The starting design is a 94-residue minibinder against a probable prefoldin subunit 6 from Arthropoda, whose sequence here may cover only one domain. Structures and outcomes alike are computed: effects on binding are inferred from predicted complexes, and nothing is measured.

Target sequence: MAENDLSKTTTLRSQLDGQLNENKVVKEELDRLDSSAVVYKLIGPALIKQDFEEARQNVNKRIDYIQQEIKRHEGNIEDVEKKAEEKRESIGKLQQQMQQIMIKQSQESQ

Starting binder: SSVQTMSAEELVEFARQRGLVIVATPEELEKIKEEGKKVVIYPPDPDDAEDYRQAIKKLEEAAKTASPEERKALEKAIEETKKMLAEAEALEAQ

The predicted pose of the binder on its target:
């Protein structure tokens, strides 16, 4: 369960990284061009004209949103790994207790 | 998919090769060509249902004044975009 949740979160994190890089490339291209450039957005099978300054603003908002989502998932990953570490410590203690019980049982049989 | 910067002629060929519909009048495309303007294409947010709603409105408006052949391509694009809108709306409802 914790391992499956970590895998899902890591996959989502990787997808968000790809989206972030894609939007940063768009931002860099728009920043390089002046307002005389014509912007089209690919939406399904259609190319739809966009206002240049609105396109720039939308890309910046999208980048900010994706960065916030990445932060949230990084926090989730950290929480899952913390819980896994605590669980490993607890298992180690139980294993030590069981070993001591087995030693005592062996000594009592003698 | 990276951003692509191209000429008006390259935009028309880009759309033709991929079966895409450019929502523009011939006059708009000719003006871009005559003025030597660069065209930038950027991808949508796939989860943004509002993009699909706006695209459908633009496609429907274009279909009103289109030739019979152009209308057929626009109607196909509308149907495809409606399917994508339905999928985006389903994800929002989860």

The binder lies along a two-stranded hairpin in the target. Binder residues 38 to 42 pair through their backbone with target V38, Y40 and L42, while binder V21 and V23 hydrogen-bond to the backbone around target L47. The binder's third and fourth helices cover the turn, target I43 to A46, and its N-terminus reaches a target helix near E29. Binder D45 and D51 form salt bridges with target R62 and K41, respectively.

Each variant is compared with the reference, the best design so far. Edits are always in the binder.

## Variant 1

With L to A at position 11, A to L at 55 and E to F at 80 in place, predicted binding falls. Binder A11 loses the leucine's contact with target Y40, and F80 leaves target P45. Binder L55 stays against target I43 but trades I48 for A46. Lost packing may explain the drop, though no edit is isolated. The starting design remains the reference.

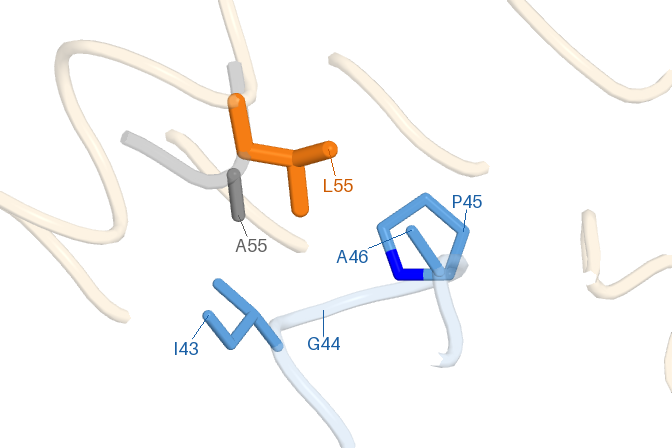
A to L at 55 near target I43, G44, P45 and A46, with the old binder laid onto the new pose; old side chains are gray, new ones orange and target residues blue. The close-ups each come from a single predicted structure, whose polar contacts are dashed; the description keeps to bonds found in a majority of the models.

## Variant 2

The variant with K to L at position 37, V to P at 40 and E to D at 80 is predicted to bind far worse than the reference. Proline has no amide hydrogen to donate, and binder P40 loses the backbone bond to target V38. Broken strand pairing is a likely cause, since binder L37 still touches target V38 and D80 still touches target P45.

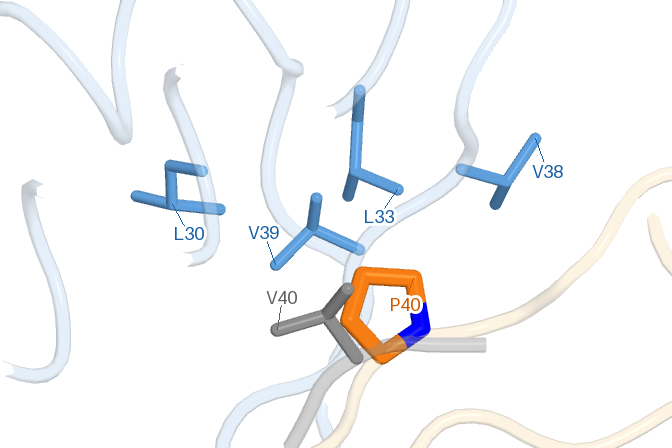
V to P at 40, with target L30, L33, V38 and V39.

## Variant 3

For V to L at position 3, D to E at 45 and Y to L at 52, the computed outcome is about flat. Binder L3 shifts from target V25 toward L30 and gains a backbone bond to target E29. The longer E45 swaps its salt bridge from target R62 to K41, while binder L52 only grazes target I43. Gains and losses may cancel, and the reference stands.

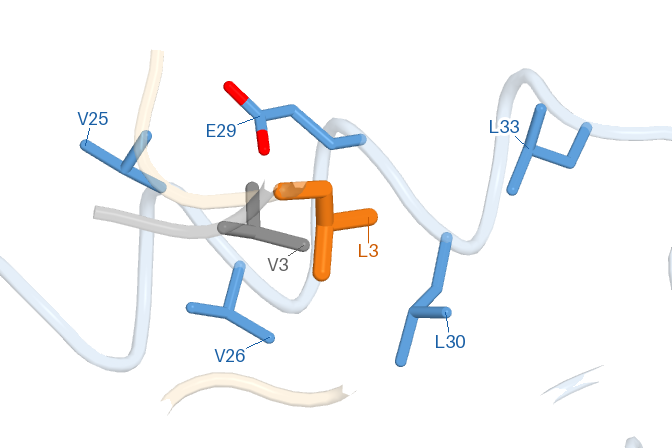
V to L at 3, with target V25, V26, E29, L30 and L33.

## Variant 4

In the model, L to F at position 11 with D to H at 45 appears neutral. Binder F11 keeps target Y40 and also reaches L47. Binder H45 stays beside target R62 without a salt bridge, so that charge pair seems dispensable, or is offset by the added packing. Neither edit is kept.

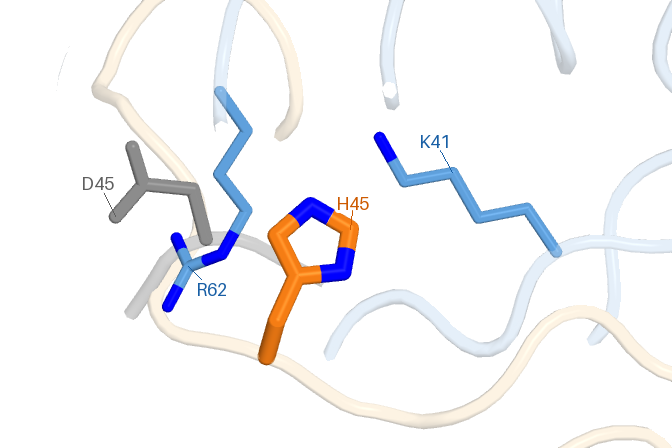
D to H at 45, with target K41 and R62.

## Variant 5

With S to E at position 1, V to D at 39 and Y to K at 52, predicted binding weakens sharply. The model cannot place this binder reliably, so there are no new contacts to read. Binder V39 and Y52 touch target Y40 and I43 in the reference, and putting charges against those largely nonpolar side chains is a plausible cause.

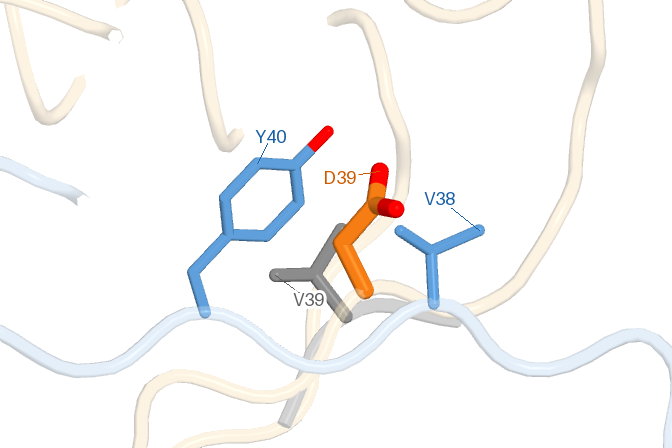
V to D at 39, with target V38 and Y40.

## Variant 6

With I to W at position 22 and I to E at 41 in place, modelled binding falls. Binder W22 keeps target Y40 and adds L47, but E41 moves from target L47 to L42, and binder D45 loses its salt bridge. A carboxylate probably suits these leucines poorly, although the bulky tryptophan may share the blame.

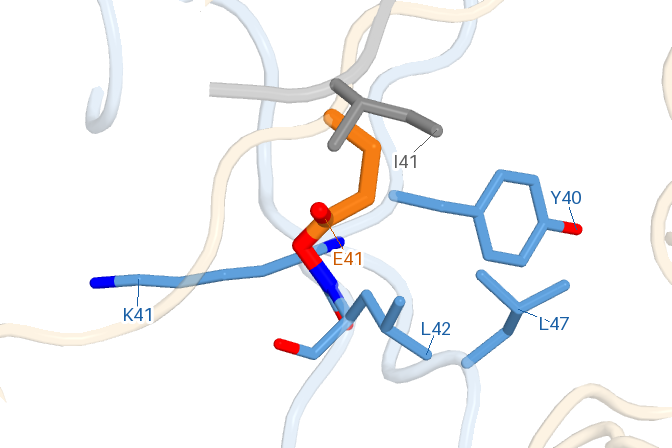
I to E at 41, with target Y40, K41, L42 and L47.

## Variant 7

The variant with F to I at position 14 and V to P at 23 is a better predicted binder than the reference. Binder I14 gives up a marginal contact with target L47, which binder L11 and I22 now reach. Binder P23 still rests against target I48 but loses the backbone bond to L47. Proline may stiffen this loop in a useful shape, though the contacts do not clearly explain the gain. Both edits carry forward into the new reference.

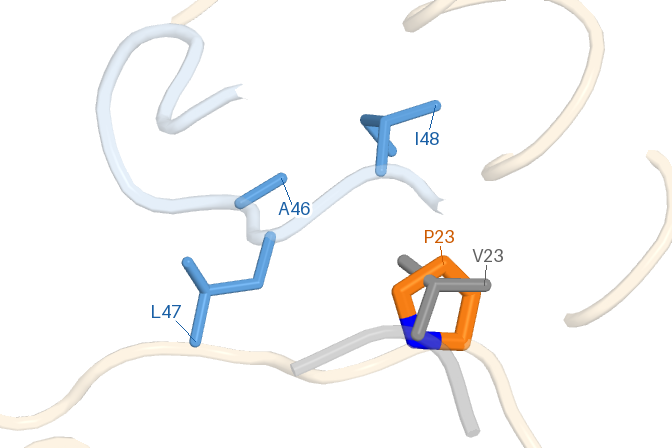
V to P at 23, with target A46, L47 and I48.

## Variant 8

For R to L at position 18 and K to F at 37, the computed outcome is strongly negative. Binder L18 loses a faint contact with target L42, while F37 keeps target V38 and adds S36. Elsewhere, binder S2 loses a hydrogen bond to target E22, and binder Y42 leaves target V59. These modest changes do not readily account for so large a drop.

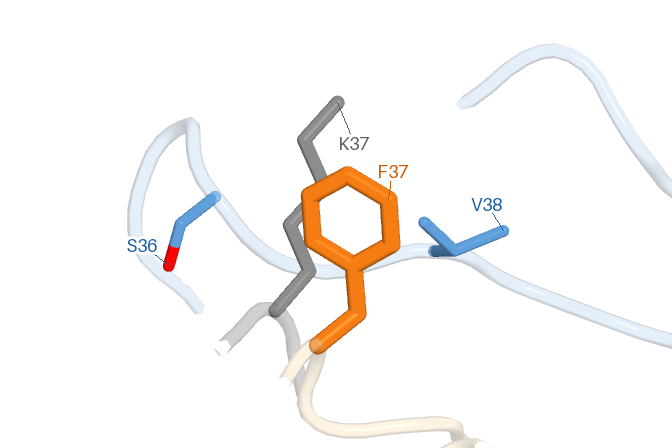
K to F at 37, with target S36 and V38.

## Variant 9

In the prediction, K to Q at position 37 with V to E at 40 appears to compromise binding severely. Binder Q37 leaves target V38 and merely brushes S36. Binder E40 preserves the strand pairing but brings its charge beside target L33 and close to target E29, which loses its hydrogen bond from binder T5. Repulsion between the glutamates probably contributes.

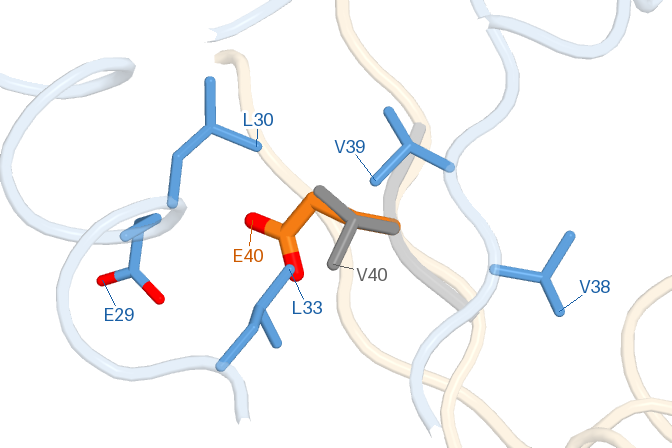
V to E at 40, with target E29, L30, L33, V38 and V39.

## Variant 10

With S to Q at position 2, I to V at 32 and P to A at 44, predicted binding improves. Alanine supplies the amide hydrogen that proline lacks, and binder A44 gains a backbone bond to target L42 and contact with K41 while keeping I43. Binder Q2 holds target E22 through its backbone alone, S1 and V3 gain bonds to that glutamate, and V32 loosens from target V38. Extended strand pairing is an attractive explanation, but the N-terminus may matter too. All three edits enter the new reference.

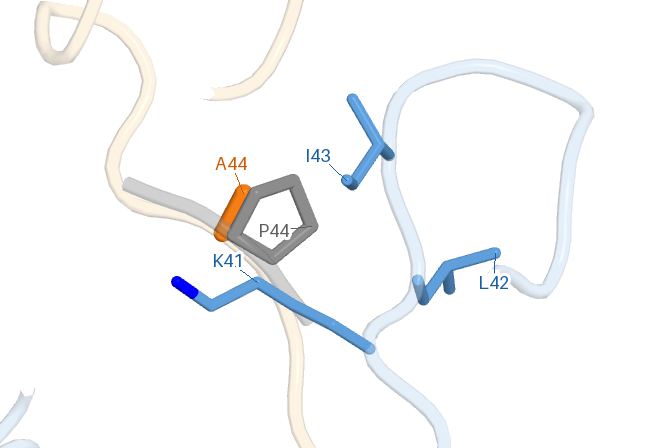
P to A at 44, with target K41, L42 and I43.

## Variant 11

With V to L at position 3, Y to F at 52 and E to K at 80 in place, predicted binding stays about level. Binder L3 gains target V26 but loses the backbone bond to E22. Binder F52 and K80 keep their contacts with target I43 and P45, respectively, suggesting that neither the tyrosine hydroxyl nor the negative charge is essential. The reference is unchanged.

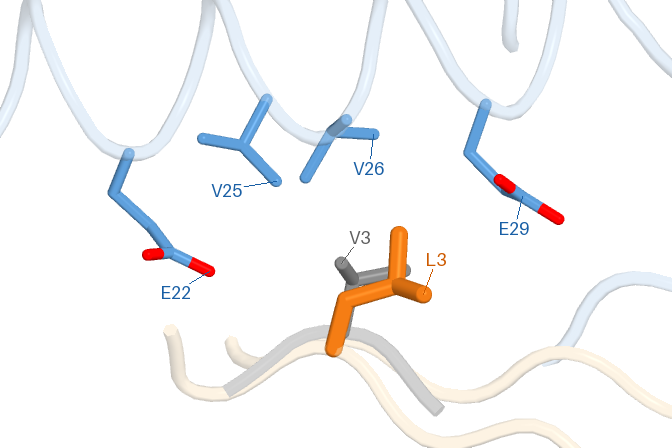
V to L at 3, with target E22, V25, V26 and E29.

## Variant 12

The variant with V to E at position 21 and Y to H at 42 is expected to bind worse than the reference. Both positions keep their backbone bonds, but binder H42 loses target V39 and V59, retaining V26 and K41. The smaller, more polar ring probably fills this space between the target's strand and helices less well, though the new charge at 21 could also cost something.

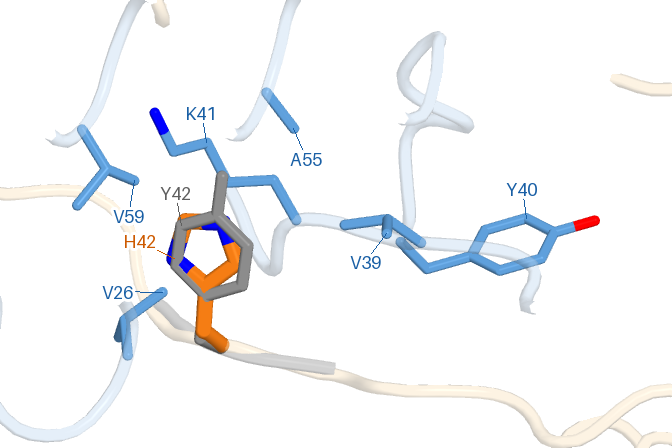
Y to H at 42, with target V26, V39, Y40, K41, A55 and V59.

## Variant 13

For K to R at position 38, D to E at 51 and T to S at 81, the computed outcome is essentially flat. Binder R38 keeps the backbone bond to target V38 and adds contact with L33. Binder E51 retains the salt bridge to target K41 but leaves I43, and S81 remains peripheral. These conservative edits largely preserve the chemistry, and none is kept.

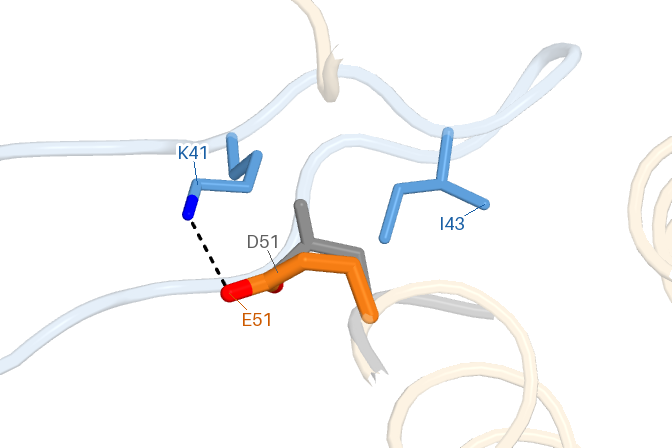
D to E at 51, with target K41 and I43.

## Variant 14

In the model, L to M at position 20, I to Q at 41 and D to E at 45 appear to compromise binding. Binder M20 keeps the leucine's partners, and E45 keeps its bonds to target N23 and R62 while losing Q19. Binder Q41 moves from target L47 to Y40. As in variant 6, a polar residue at 41 gives up L47, making it the leading suspect.

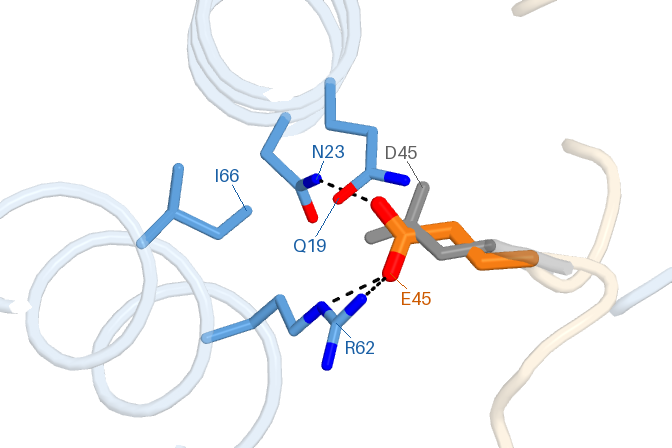
D to E at 45, with target Q19, N23, R62 and I66.

## Variant 15

With T to I at position 5 and A to S at 44, predicted binding holds steady. Binder I5 cannot make the threonine's hydrogen bond to target E29, apparently at little cost. Binder S44 reproduces the alanine's contacts, including the bond to target L42, consistent with the backbone being what matters here. The reference stands.

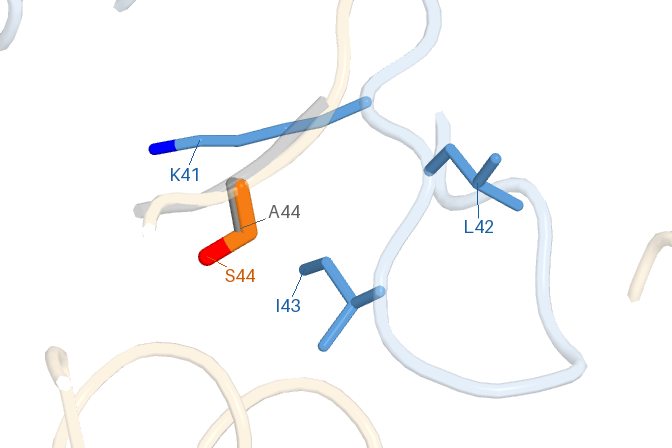
A to S at 44, with target K41, L42 and I43.

## Variant 16

With V to W at position 39 and A to L at 55 in place, predicted binding falls steeply. Both larger side chains keep their partners, with binder W39 adding target V38 and L55 adding target A46. However, the binder's N-terminus loses its bonds to target E22, and binder D45 now lies near that like charge. The extra bulk may push the binder out of position.

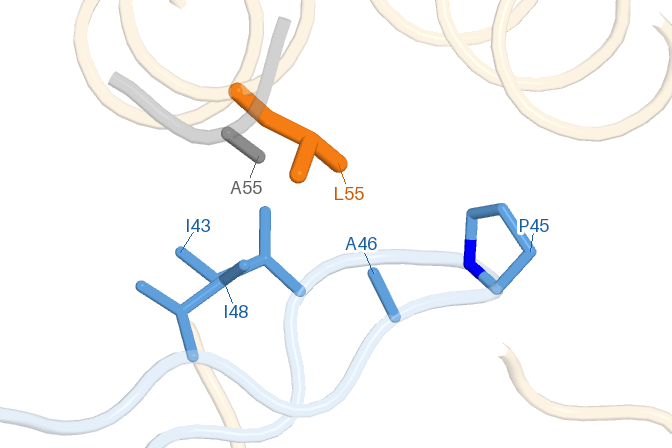
A to L at 55, with target I43, P45, A46 and I48.

## Variant 17

The variant with P to E at position 43 and D to E at 51 is a worse predicted binder than the reference. Binder E43 settles against hydrophobic target L42, which the proline only grazes, and the N-terminal bonds to target E22 disappear. Binder E51 keeps target K41 and loses I43, as in the neutral variant 13, so suspicion falls mainly on position 43.

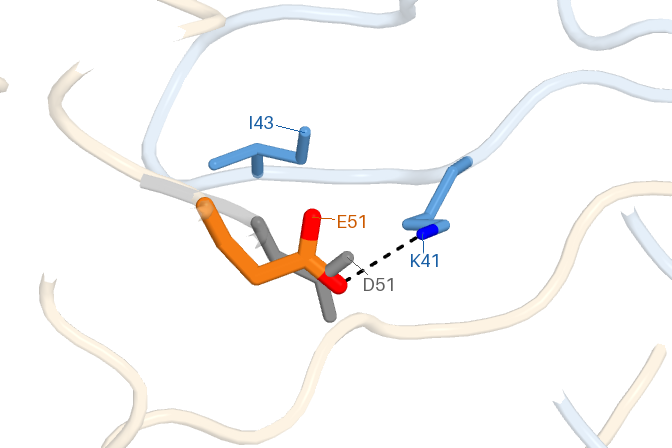
D to E at 51, with target K41 and I43.

## Variant 18

For K to R at position 37 and K to I at 38, the computed outcome is negative. Binder R37 adds hydrogen bonds to the backbone of target S35 and S36, and I38 keeps the pairing with target V38. Binder V40 loses target L33, but otherwise the contacts offer little explanation.

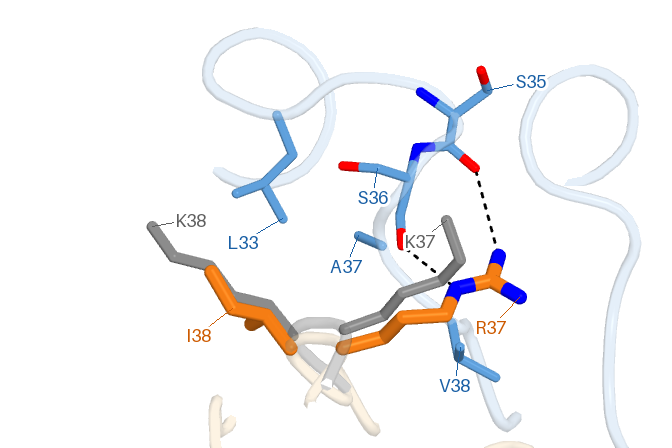
K to R at 37 and K to I at 38, with target L33, S35, S36, A37 and V38.

## Variant 19

In the prediction, V to E at position 3, Q to Y at 54 and A to E at 55 appear to compromise binding. Binder Y54 gains a hydrogen bond to target E54, and binder E55 bonds to target K41 and Q50 but leaves I48. Binder E3 loses its hold on target E22 and E29, plausibly through repulsion, and the neighbouring N-terminal bonds go too. The new polar contacts seem not to cover these losses.

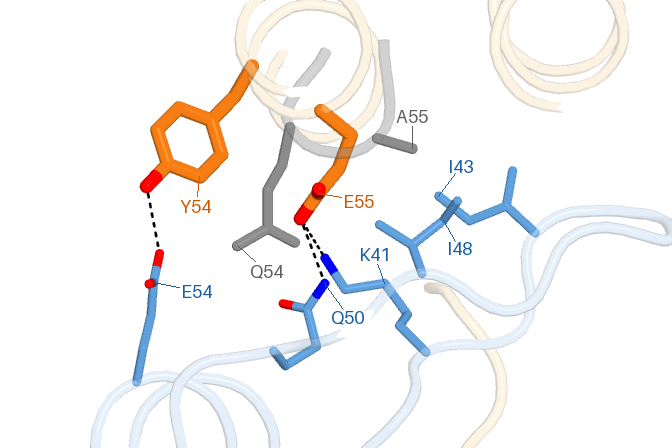
A to E at 55 and Q to Y at 54 near target K41, I43, I48, Q50 and E54, with the old binder laid onto the new pose.

## What the target asks of a binder

The best design is variant 10, predicted to bind far better than the start and with a confidently modelled interface. It carries S to Q at 2, F to I at 14, V to P at 23, I to V at 32 and P to A at 44.

Final binder: SQVQTMSAEELVEIARQRGLVIPATPEELEKVKEEGKKVVIYPADPDDAEDYRQAIKKLEEAAKTASPEERKALEKAIEETKKMLAEAEALEAQ

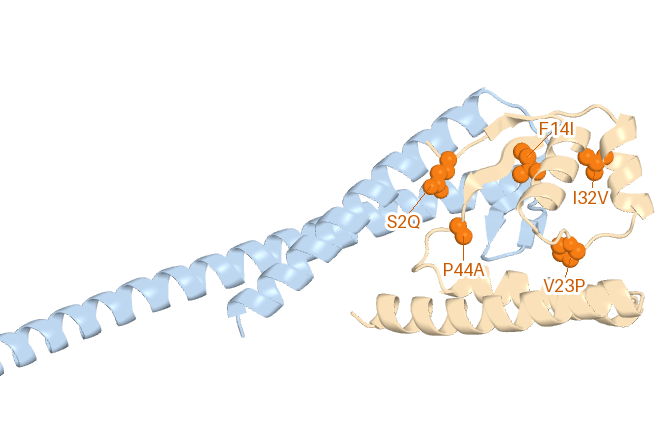
The whole final complex, with the target pale blue, the binder pale orange and side chains that differ from the start as orange spheres.

Because edits come in groups, preferences at single positions remain inferences. The predictions favor continuous backbone pairing between binder 38 to 44 and target V38 to L42. That means avoiding proline at 40 and using a small residue with a free amide, such as alanine or serine, at 44. Proline is accommodated at binder 23, in the loop beside target I48.

For side chains, the predictions favor compact hydrophobic residues at binder 39, 40 and 41, facing target Y40, L33 and L47, respectively. They also favor tyrosine at 42 reaching target V26 and V59, leucine or phenylalanine at 11 against target Y40, and alanine at 55 against target I43 and I48. Binder 52 tolerates tyrosine, phenylalanine or leucine. Acids at binder 45 and 51 complement target R62 and K41, though the bridge from 45 appears negotiable.

The predictions disfavor acids at binder 39 to 41 or at 43, extra bulk at 39 or 55, and negative charge near target E22 and E29. Lysine at binder 37 is worth keeping, since every variant replacing it is predicted to bind worse, although the reason is unclear and each also carries other edits.